# Tuning a minibinder against a Kordiimonas DUF3168 protein

The target is a DUF3168 domain-containing protein from Kordiimonas.

Target sequence: MTAFYCHRLQEVVFAQLMADEELSARLSGLYDEVPLGASMPYLAMGETNISPAGLKDRQGNVVTFALWVWSDGDGQLECKDLLAAVDRLLSRHKPTVPGCHAGEIILTGAAVTRQYAENGSRYRGRLAYKVQLYEEDAA

Starting binder sequence: SMMWVQFILDLLKKIKNPEIRKRVHDELKKVDPDEKAFEKLDEFAEKYKEEKKNPENIEKIAEKLIKLFKELQQ

Computed backbone of the complex, before any changes:
């Protein structure tokens, strides 16, 4: 099944987010692996799951993935605004993924969780998405 | 690899001329994703990683990046 999860999906998603002038100005980073001491706010890749599509007539996978927004702003507003900005760019978008035909990215969940730290509160925003990927036909 | 994504984000924050910054955004939007394009962007990021630390180089690097984006739109 790894042939149906195109590793380029993550790069395509992050490239689309970075290309947006407003969002890229607000984020300190976009990470797969978050470096020690990364400045907030930043966006990070969360968990990814791959399941067979279950379609009789087509081979494919449903990929679910999460994006995390970490914020140390005053209260939850910065985090919630960033989640909204990210979702505006991703919901219902059909990504162009090399080697795959992709359906629309569908939001499946959004949440903000407060975490307490010694220097104040931090907020983790989580957006969960699904997208169907189908293997491209060989020529 | 996603090295190029963070490199470009960092560069965008250092560009002082808003016209140049807008051109970076506009040309990036036109790049079609493919494996060769992403590999070339990673190579660019590695090549200019240290040079980007000098503020005098930022707009020169941005102009080179815009040129690369245009080559990748083919």
């Amino acid at each position: 099944m790894t042939a149906f999860y195109c590793h380029r999906l993550q790069e395509v998603v992050f490239a689309q987010l970075m290309a947006d002038e407003e969002l890229s100005a607000r984020l300190s980073g976009l990470y797969d692996e978050v470096p020690l001491g990364a400045s907030m706010p930043y966006l990070a890749m969360g968990e990814t799951n791959i399941s067979p599509a279950g379609l009789k007539d087509r081979q494919g996978n449903v990929v679910t993935f999460a994006l995390w927004v970490w914020s140390d702003g005053d209260g939850q507003l910065e985090c919630k605004d960033l989640l909204a900005a990210v979702d505006r760019l991703l919901s219902r978008h059909k990504p162009t993924v090399p080697g795959c035909h992709a359906g629309e990215i569908i939001l499946t969940g959004a949440a903000v969780t407060r975490q307490y730290a010694e220097n104040g509160s931090r907020y983790r925003g989580r957006l969960a998405y699904k997208v169907q990927l189908y293997e491209e036909d060989a020529a | 690899s996603m090295m190029w994504v963070q490199f470009i984000l960092d560069l965008l924050k250092k560009i002082k001329n808003p016209e140049i910054r807008k051109r970076v955004h506009d040309e990036l939007k036109k790049v079609d994703p493919d494996e060769k394009a992403f590999e070339k962007l990673d190579e660019f990021a590695e090549k200019y990683k240290e040079e980007k630390k000098n503020p005098e180089n930022i707009e020169k690097i941005a102009e080179k990046l815009i040129k690369l984006f245009k080559e990748l739109q083919q």

All structures and binding outcomes here are computed predictions, and none has been measured in the laboratory.

## Step 1: K13V

The binder's K13, on its first helix, hydrogen-bonds to the backbone of target S24, A25 and L27 and rests against S28. With valine in its place, the design ranks lower than the starting sequence, which remains the baseline.

V13 only grazes target S28. A short hydrocarbon side chain cannot donate hydrogen bonds to backbone carbonyls, which probably explains the setback.

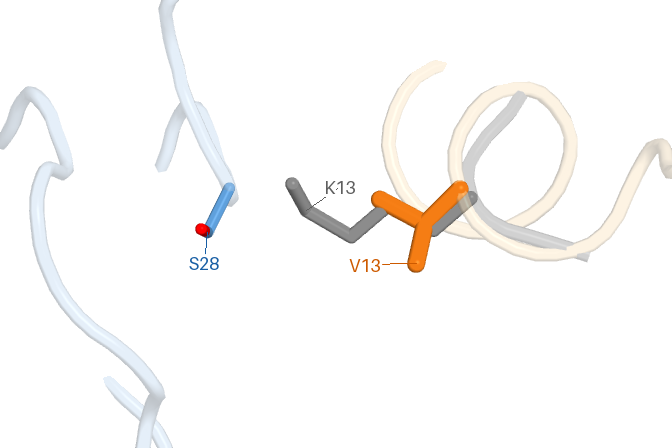
K13V beside target S28, with the old binder laid onto the new pose; the old side chain is gray, the new one orange and target residues blue. Only one of the repeated predictions is pictured each time, with dashes for its possible hydrogen bonds; the text counts only contacts that most of the models share.

## Step 2: H25K

On the second helix, binder H25 hydrogen-bonds to the backbone of target A19 and lies against E21. The lysine replacement is a poorer predicted binder and is dropped.

The variant has no reliable modelled pose, so its contacts cannot explain the result. Lysine might seem a natural partner for target E21, but the site may prefer a compact ring to a flexible chain.

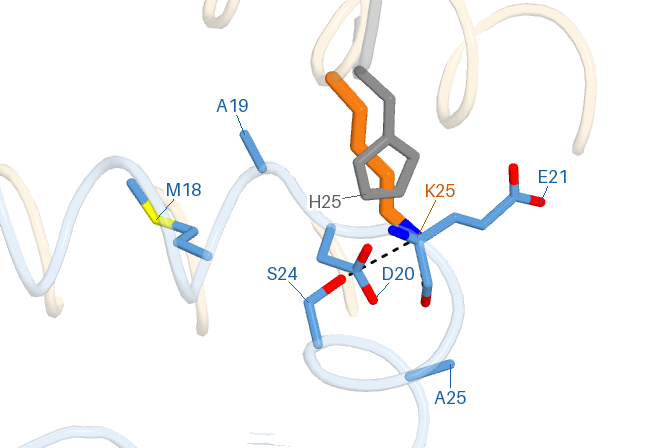
H25K with target M18, A19, D20, E21, S24 and A25.

## Step 3: L28I

Binder L28, also on the second helix, leans on target A19. Isoleucine leaves the ranking essentially unchanged, so leucine stays.

I28 touches target M18 as well as A19. The two isomers apparently serve this hydrophobic patch about equally well.

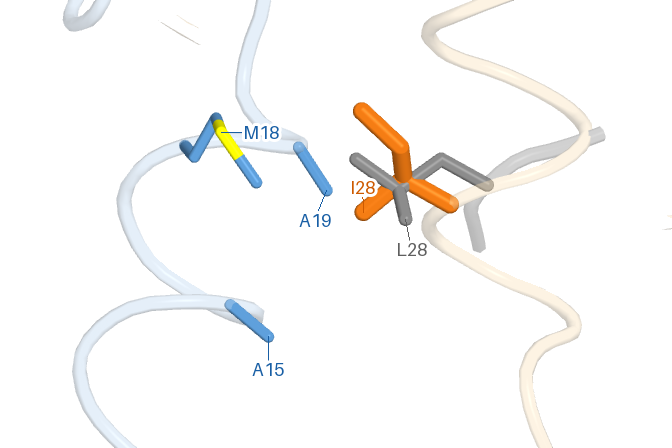
L28I near target A15, M18 and A19.

## Step 4: D10N

D10 sits on the binder's first helix without any lasting contact with the target. The asparagine variant ranks about level with the baseline and is not kept.

N10 finds no steady partner either, so the lost charge probably matters little to the interface.

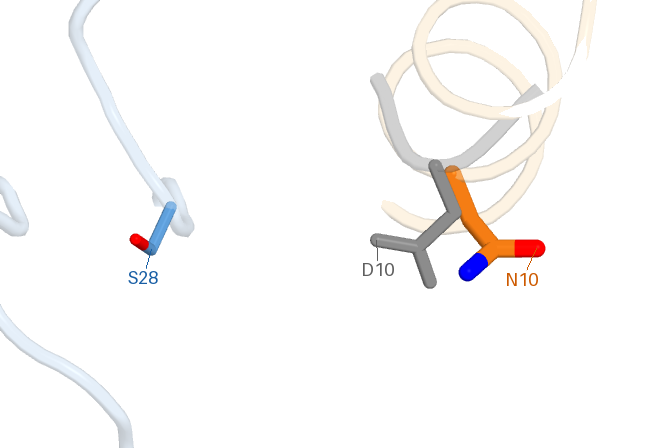
D10N shown with target S28.

## Step 5: L9M

Binder L9, on the first helix, touches target M18 and the loop residues G29 and L30. Methionine makes a far better predicted binder, and L9M enters the baseline.

M9 keeps those partners and also reaches target S24 and L27. Its longer, unbranched chain likely fills the space between helix and loop more completely. Nearby, binder L12 gains contact with target M18, while binder Q6 and H25 form hydrogen bonds to the backbone of target D32 and M18, respectively. Binder W4 loses touch with target M18, as does binder Q6 with target Y31.

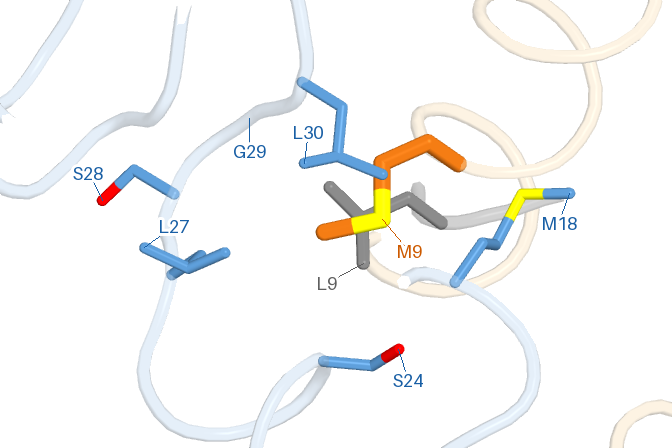
L9M among target M18, S24, L27, S28, G29 and L30.

## Step 6: M2Y/Q6M/P33S

In the baseline, binder M2 touches target Q10, E11, F14 and D32, and binder Q6 bonds to the D32 backbone. P33, in a binder loop, rests on target T96. Together, the replacements leave the rank about where it was, and none is carried forward.

Y2 hydrogen-bonds to target D32 and contacts E11 and M45, but leaves Q10 and F14. M6 trades its hydrogen bond for packing against target Y31 and D32. S33 bonds to the target's T96 backbone and touches P98. Gains and losses may cancel, but the individual effects cannot be separated.

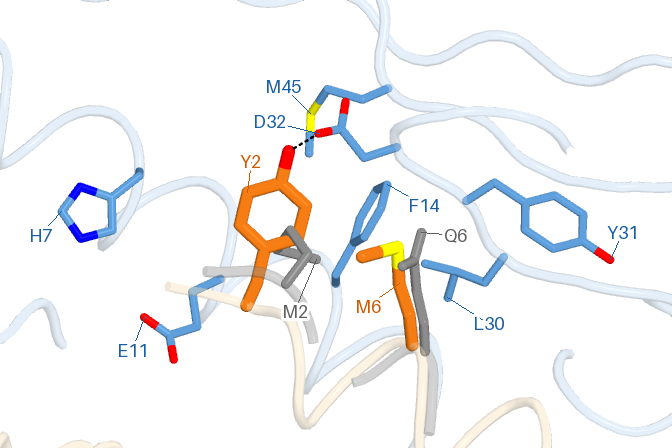
M2Y and Q6M with target H7, E11, F14, L30, Y31, D32 and M45.

## Step 7: M2F

Binder M2, near the start of the first helix, still lies against target Q10, E11, F14 and D32. Phenylalanine ranks higher, and the baseline now carries M2F/L9M.

F2 sits against target F14, Y31, D32 and M45, and binder Q6 regains contact with Y31. A nonpolar ring plausibly suits these aromatic and methionine neighbours. Tyrosine was tried only alongside other replacements, so its hydroxyl cannot be blamed for the different outcome.

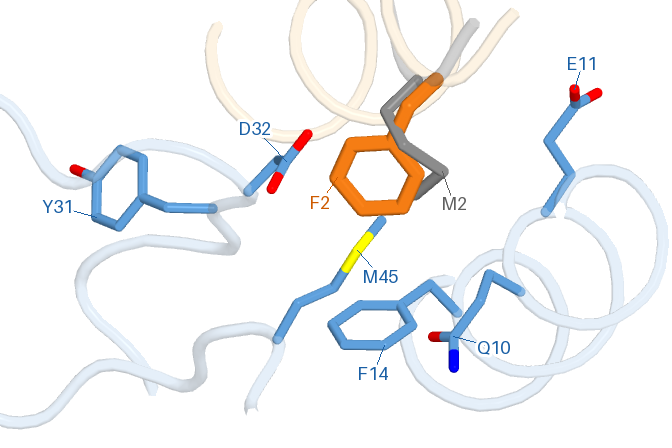
M2F beside target Q10, E11, F14, Y31, D32 and M45.

## Step 8: P33Y

The binder's loop residue P33 now contacts target T96 and P98. Tyrosine here gives a better predicted binder and joins the baseline.

Y33 only brushes target A15 and P98, so the contacts do not explain the gain. Removing proline may let the loop settle differently.

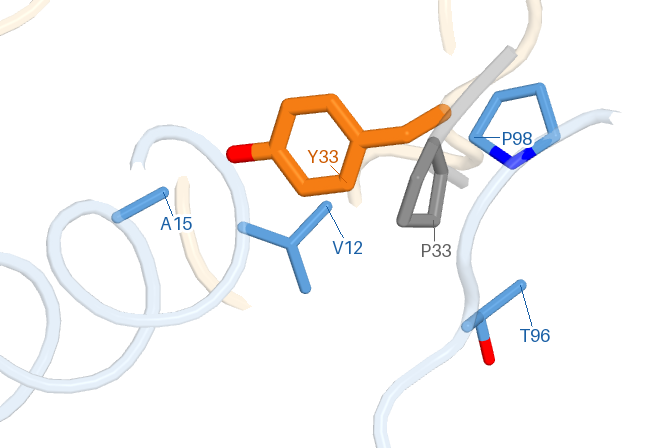
P33Y near target V12, A15, T96 and P98.

## Step 9: F38S

F38, on the binder's third helix, covers target R8, E11, V12 and P98. The design ranks lower with serine, and phenylalanine is retained.

S38 hydrogen-bonds to target E11 but gives up the ring's packing, and binder E35 loses its salt bridge to target R8. The new polar contact seems a poor exchange for a broad nonpolar surface.

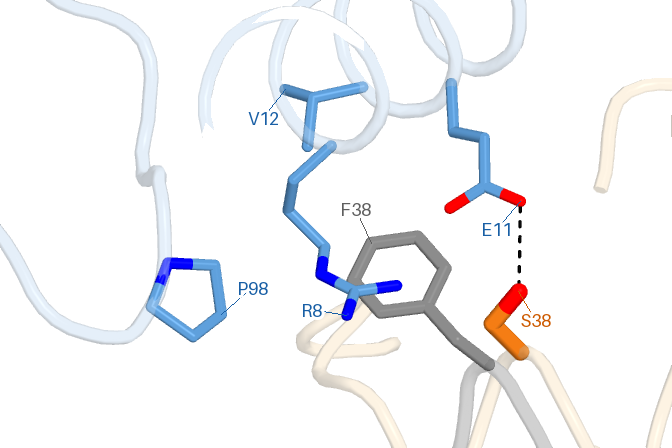
F38S with target R8, E11, V12 and P98.

## Step 10: F38H

Histidine is next to replace binder F38 against target R8, E11, V12 and P98. The result is a far poorer predicted binder, leaving the baseline as it is.

H38 touches target R8 and E11 and hydrogen-bonds to the latter, but misses V12 and P98. Binder W4 and Q6 lose their hydrogen bonds to target E11 and D32, respectively. Both polar replacements abandon V12 and P98, suggesting that hydrophobic coverage matters here. The disruption along the first helix may be why histidine costs more.

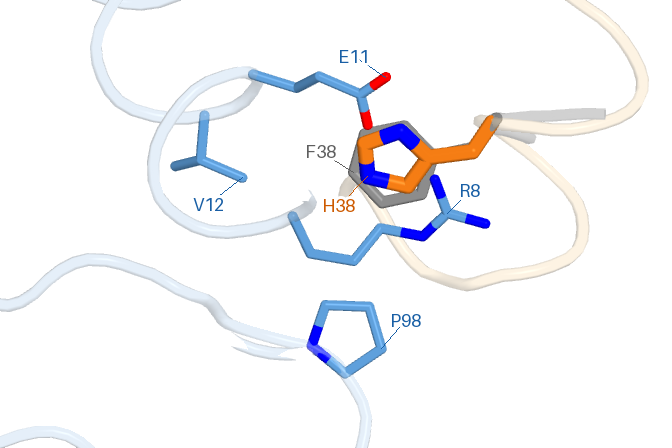
F38H with target R8, E11, V12 and P98.

## Step 11: K13R

Binder K13 still bonds to the backbone of target S24, A25 and L27, next to S28. Arginine makes no real difference to the rank, so lysine remains.

R13 keeps the hydrogen bond to target S24 and the contact with S28. Unlike valine, it is a long, positively charged donor, which may be enough at this position.

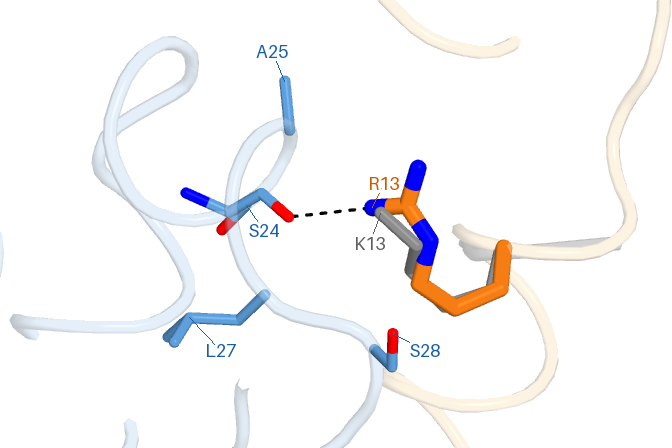
K13R beside target S24, A25, L27 and S28.

## Step 12: S1M

S1, at the binder's amino terminus, makes only faint contact with target R8 and E11. Methionine ranks lower and is discarded.

M1 lies against target H7 and bonds to it through its own backbone, but binder F2 loses contact with target M45. The new attachment may pull F2 from a more useful position.

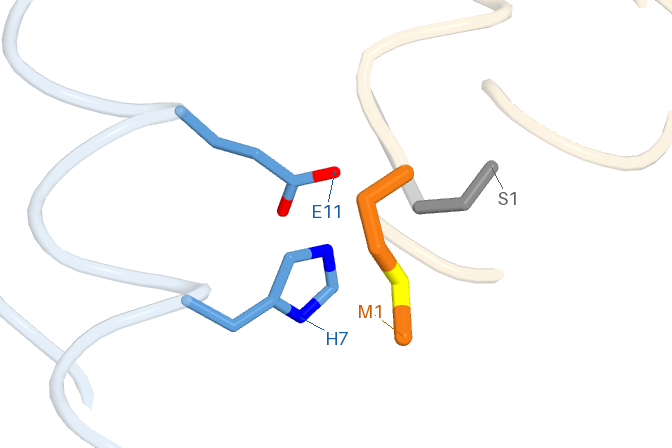
S1M near target H7 and E11.

## Step 13: H25W

Binder H25 now bonds to the backbone of target M18 and A19 while touching E21. With tryptophan, the design is a far poorer predicted binder, and the baseline stands.

W25 spreads over target M18, A19, E21 and S24 without those hydrogen bonds. Binder M9 loses target L27, and binder K29 loses target A19. The double ring may be too bulky, unsettling neighbouring contacts.

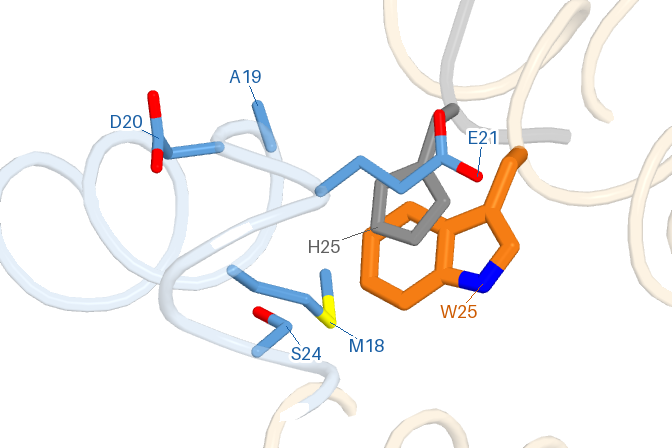
W25 replacing H25 beside target M18, A19, D20, E21 and S24.

## Step 14: Q6E/H25F/D34F

Binder Q6 touches target Y31 and bonds to the D32 backbone. Binder H25 holds the backbone of target M18 and A19 beside E21, and D34, in a binder loop, grazes target P98. The combination ranks higher, and all three replacements enter the baseline.

E6 keeps the glutamine's contacts, and F34 remains in only faint contact with target P98. F25 gives up the hydrogen bonds and rests on target A19, E21 and S24. A single ring may fit where lysine and tryptophan do not, but no replacement here is tested alone, so none can take the credit.

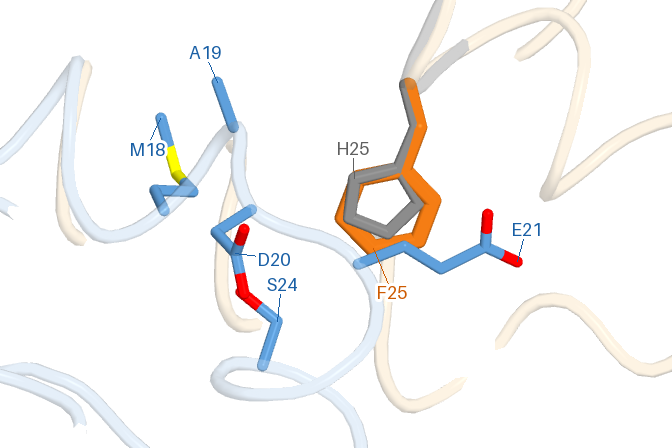
H25F with target M18, A19, D20, E21 and S24.

## Step 15: K29Y

On the second helix, binder K29 rests against target A19. The tyrosine variant is neither a better nor a poorer predicted binder to any clear degree, and is not adopted.

Y29 scarcely reaches target A19, suggesting that this contact contributes little.

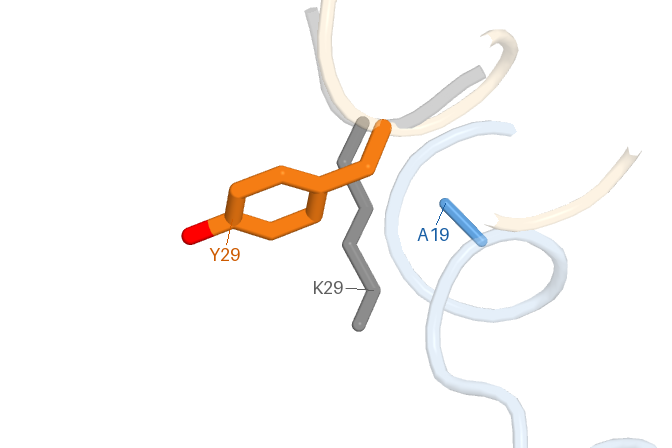
K29Y near target A19.

## Step 16: L12K/K13I/L28Y

Binder L12 touches target M18, and binder L28 touches M18 and A19. Binder K13 bonds to the backbone of target S24, A25 and L27. This set ranks far lower, and the baseline is kept.

K12 and Y28 retain their positions' packing and add hydrogen bonds to the backbone of target M18 and A15, respectively. I13 only touches target S28. Losing the lysine's bonds echoes K13V, and a charge beside hydrophobic target M18 may also hurt, though the blame cannot be divided.

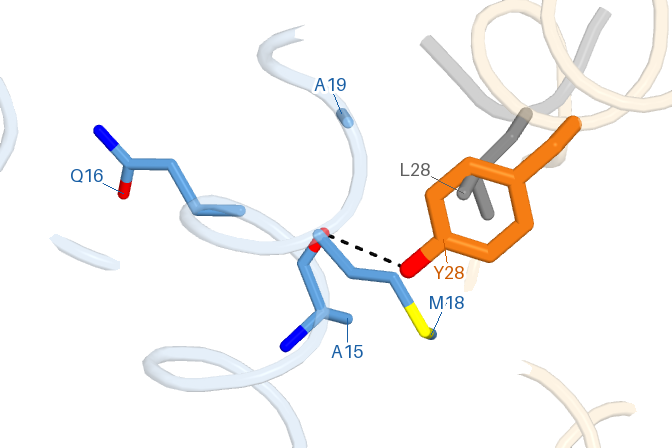
L28Y beside target A15, Q16, M18 and A19.

## The resulting design

The best design carries M2F/Q6E/L9M/H25F/P33Y/D34F. It is a far better predicted binder than the starting sequence, and its interface is modelled with confidence.

Final binder sequence: SFMWVEFIMDLLKKIKNPEIRKRVFDELKKVDYFEKAFEKLDEFAEKYKEEKKNPENIEKIAEKLIKLFKELQQ

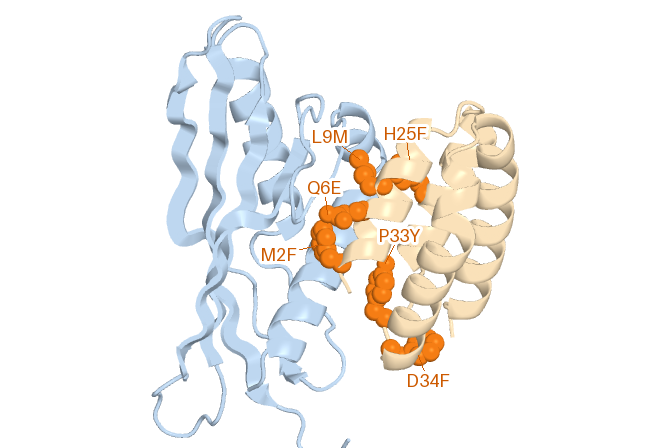
The whole final complex, with the target pale blue, the binder pale orange and side chains that differ from the start as orange spheres.

## What this target wants from a binder

The predictions favor a largely hydrophobic first helix. Binder position 9 does best with methionine reaching from target M18 into the L27 to L30 loop, and position 2 with phenylalanine near target F14, Y31 and M45. Binder V5, I8, L12 and L28 surround target M18, with isoleucine also tolerated at 28.

Polar contacts frame this core. Binder position 13 favors lysine or arginine donating to the target backbone around S24. In the final model, binder W4 bonds to target E11, binder E6 to the target's D32 backbone, and binder E35 pairs with target R8.

Binder position 38 favors phenylalanine over target V12 and P98. Position 25 accommodates histidine or, alongside other replacements, phenylalanine, and tyrosine is preferred to proline at 33 for unclear reasons.

The predictions argue against short hydrophobic residues at binder position 13, serine or histidine at 38, lysine or tryptophan at 25, and methionine at 1. A new hydrogen bond is not enough in itself, since several lower-ranking designs gain one while losing established contacts.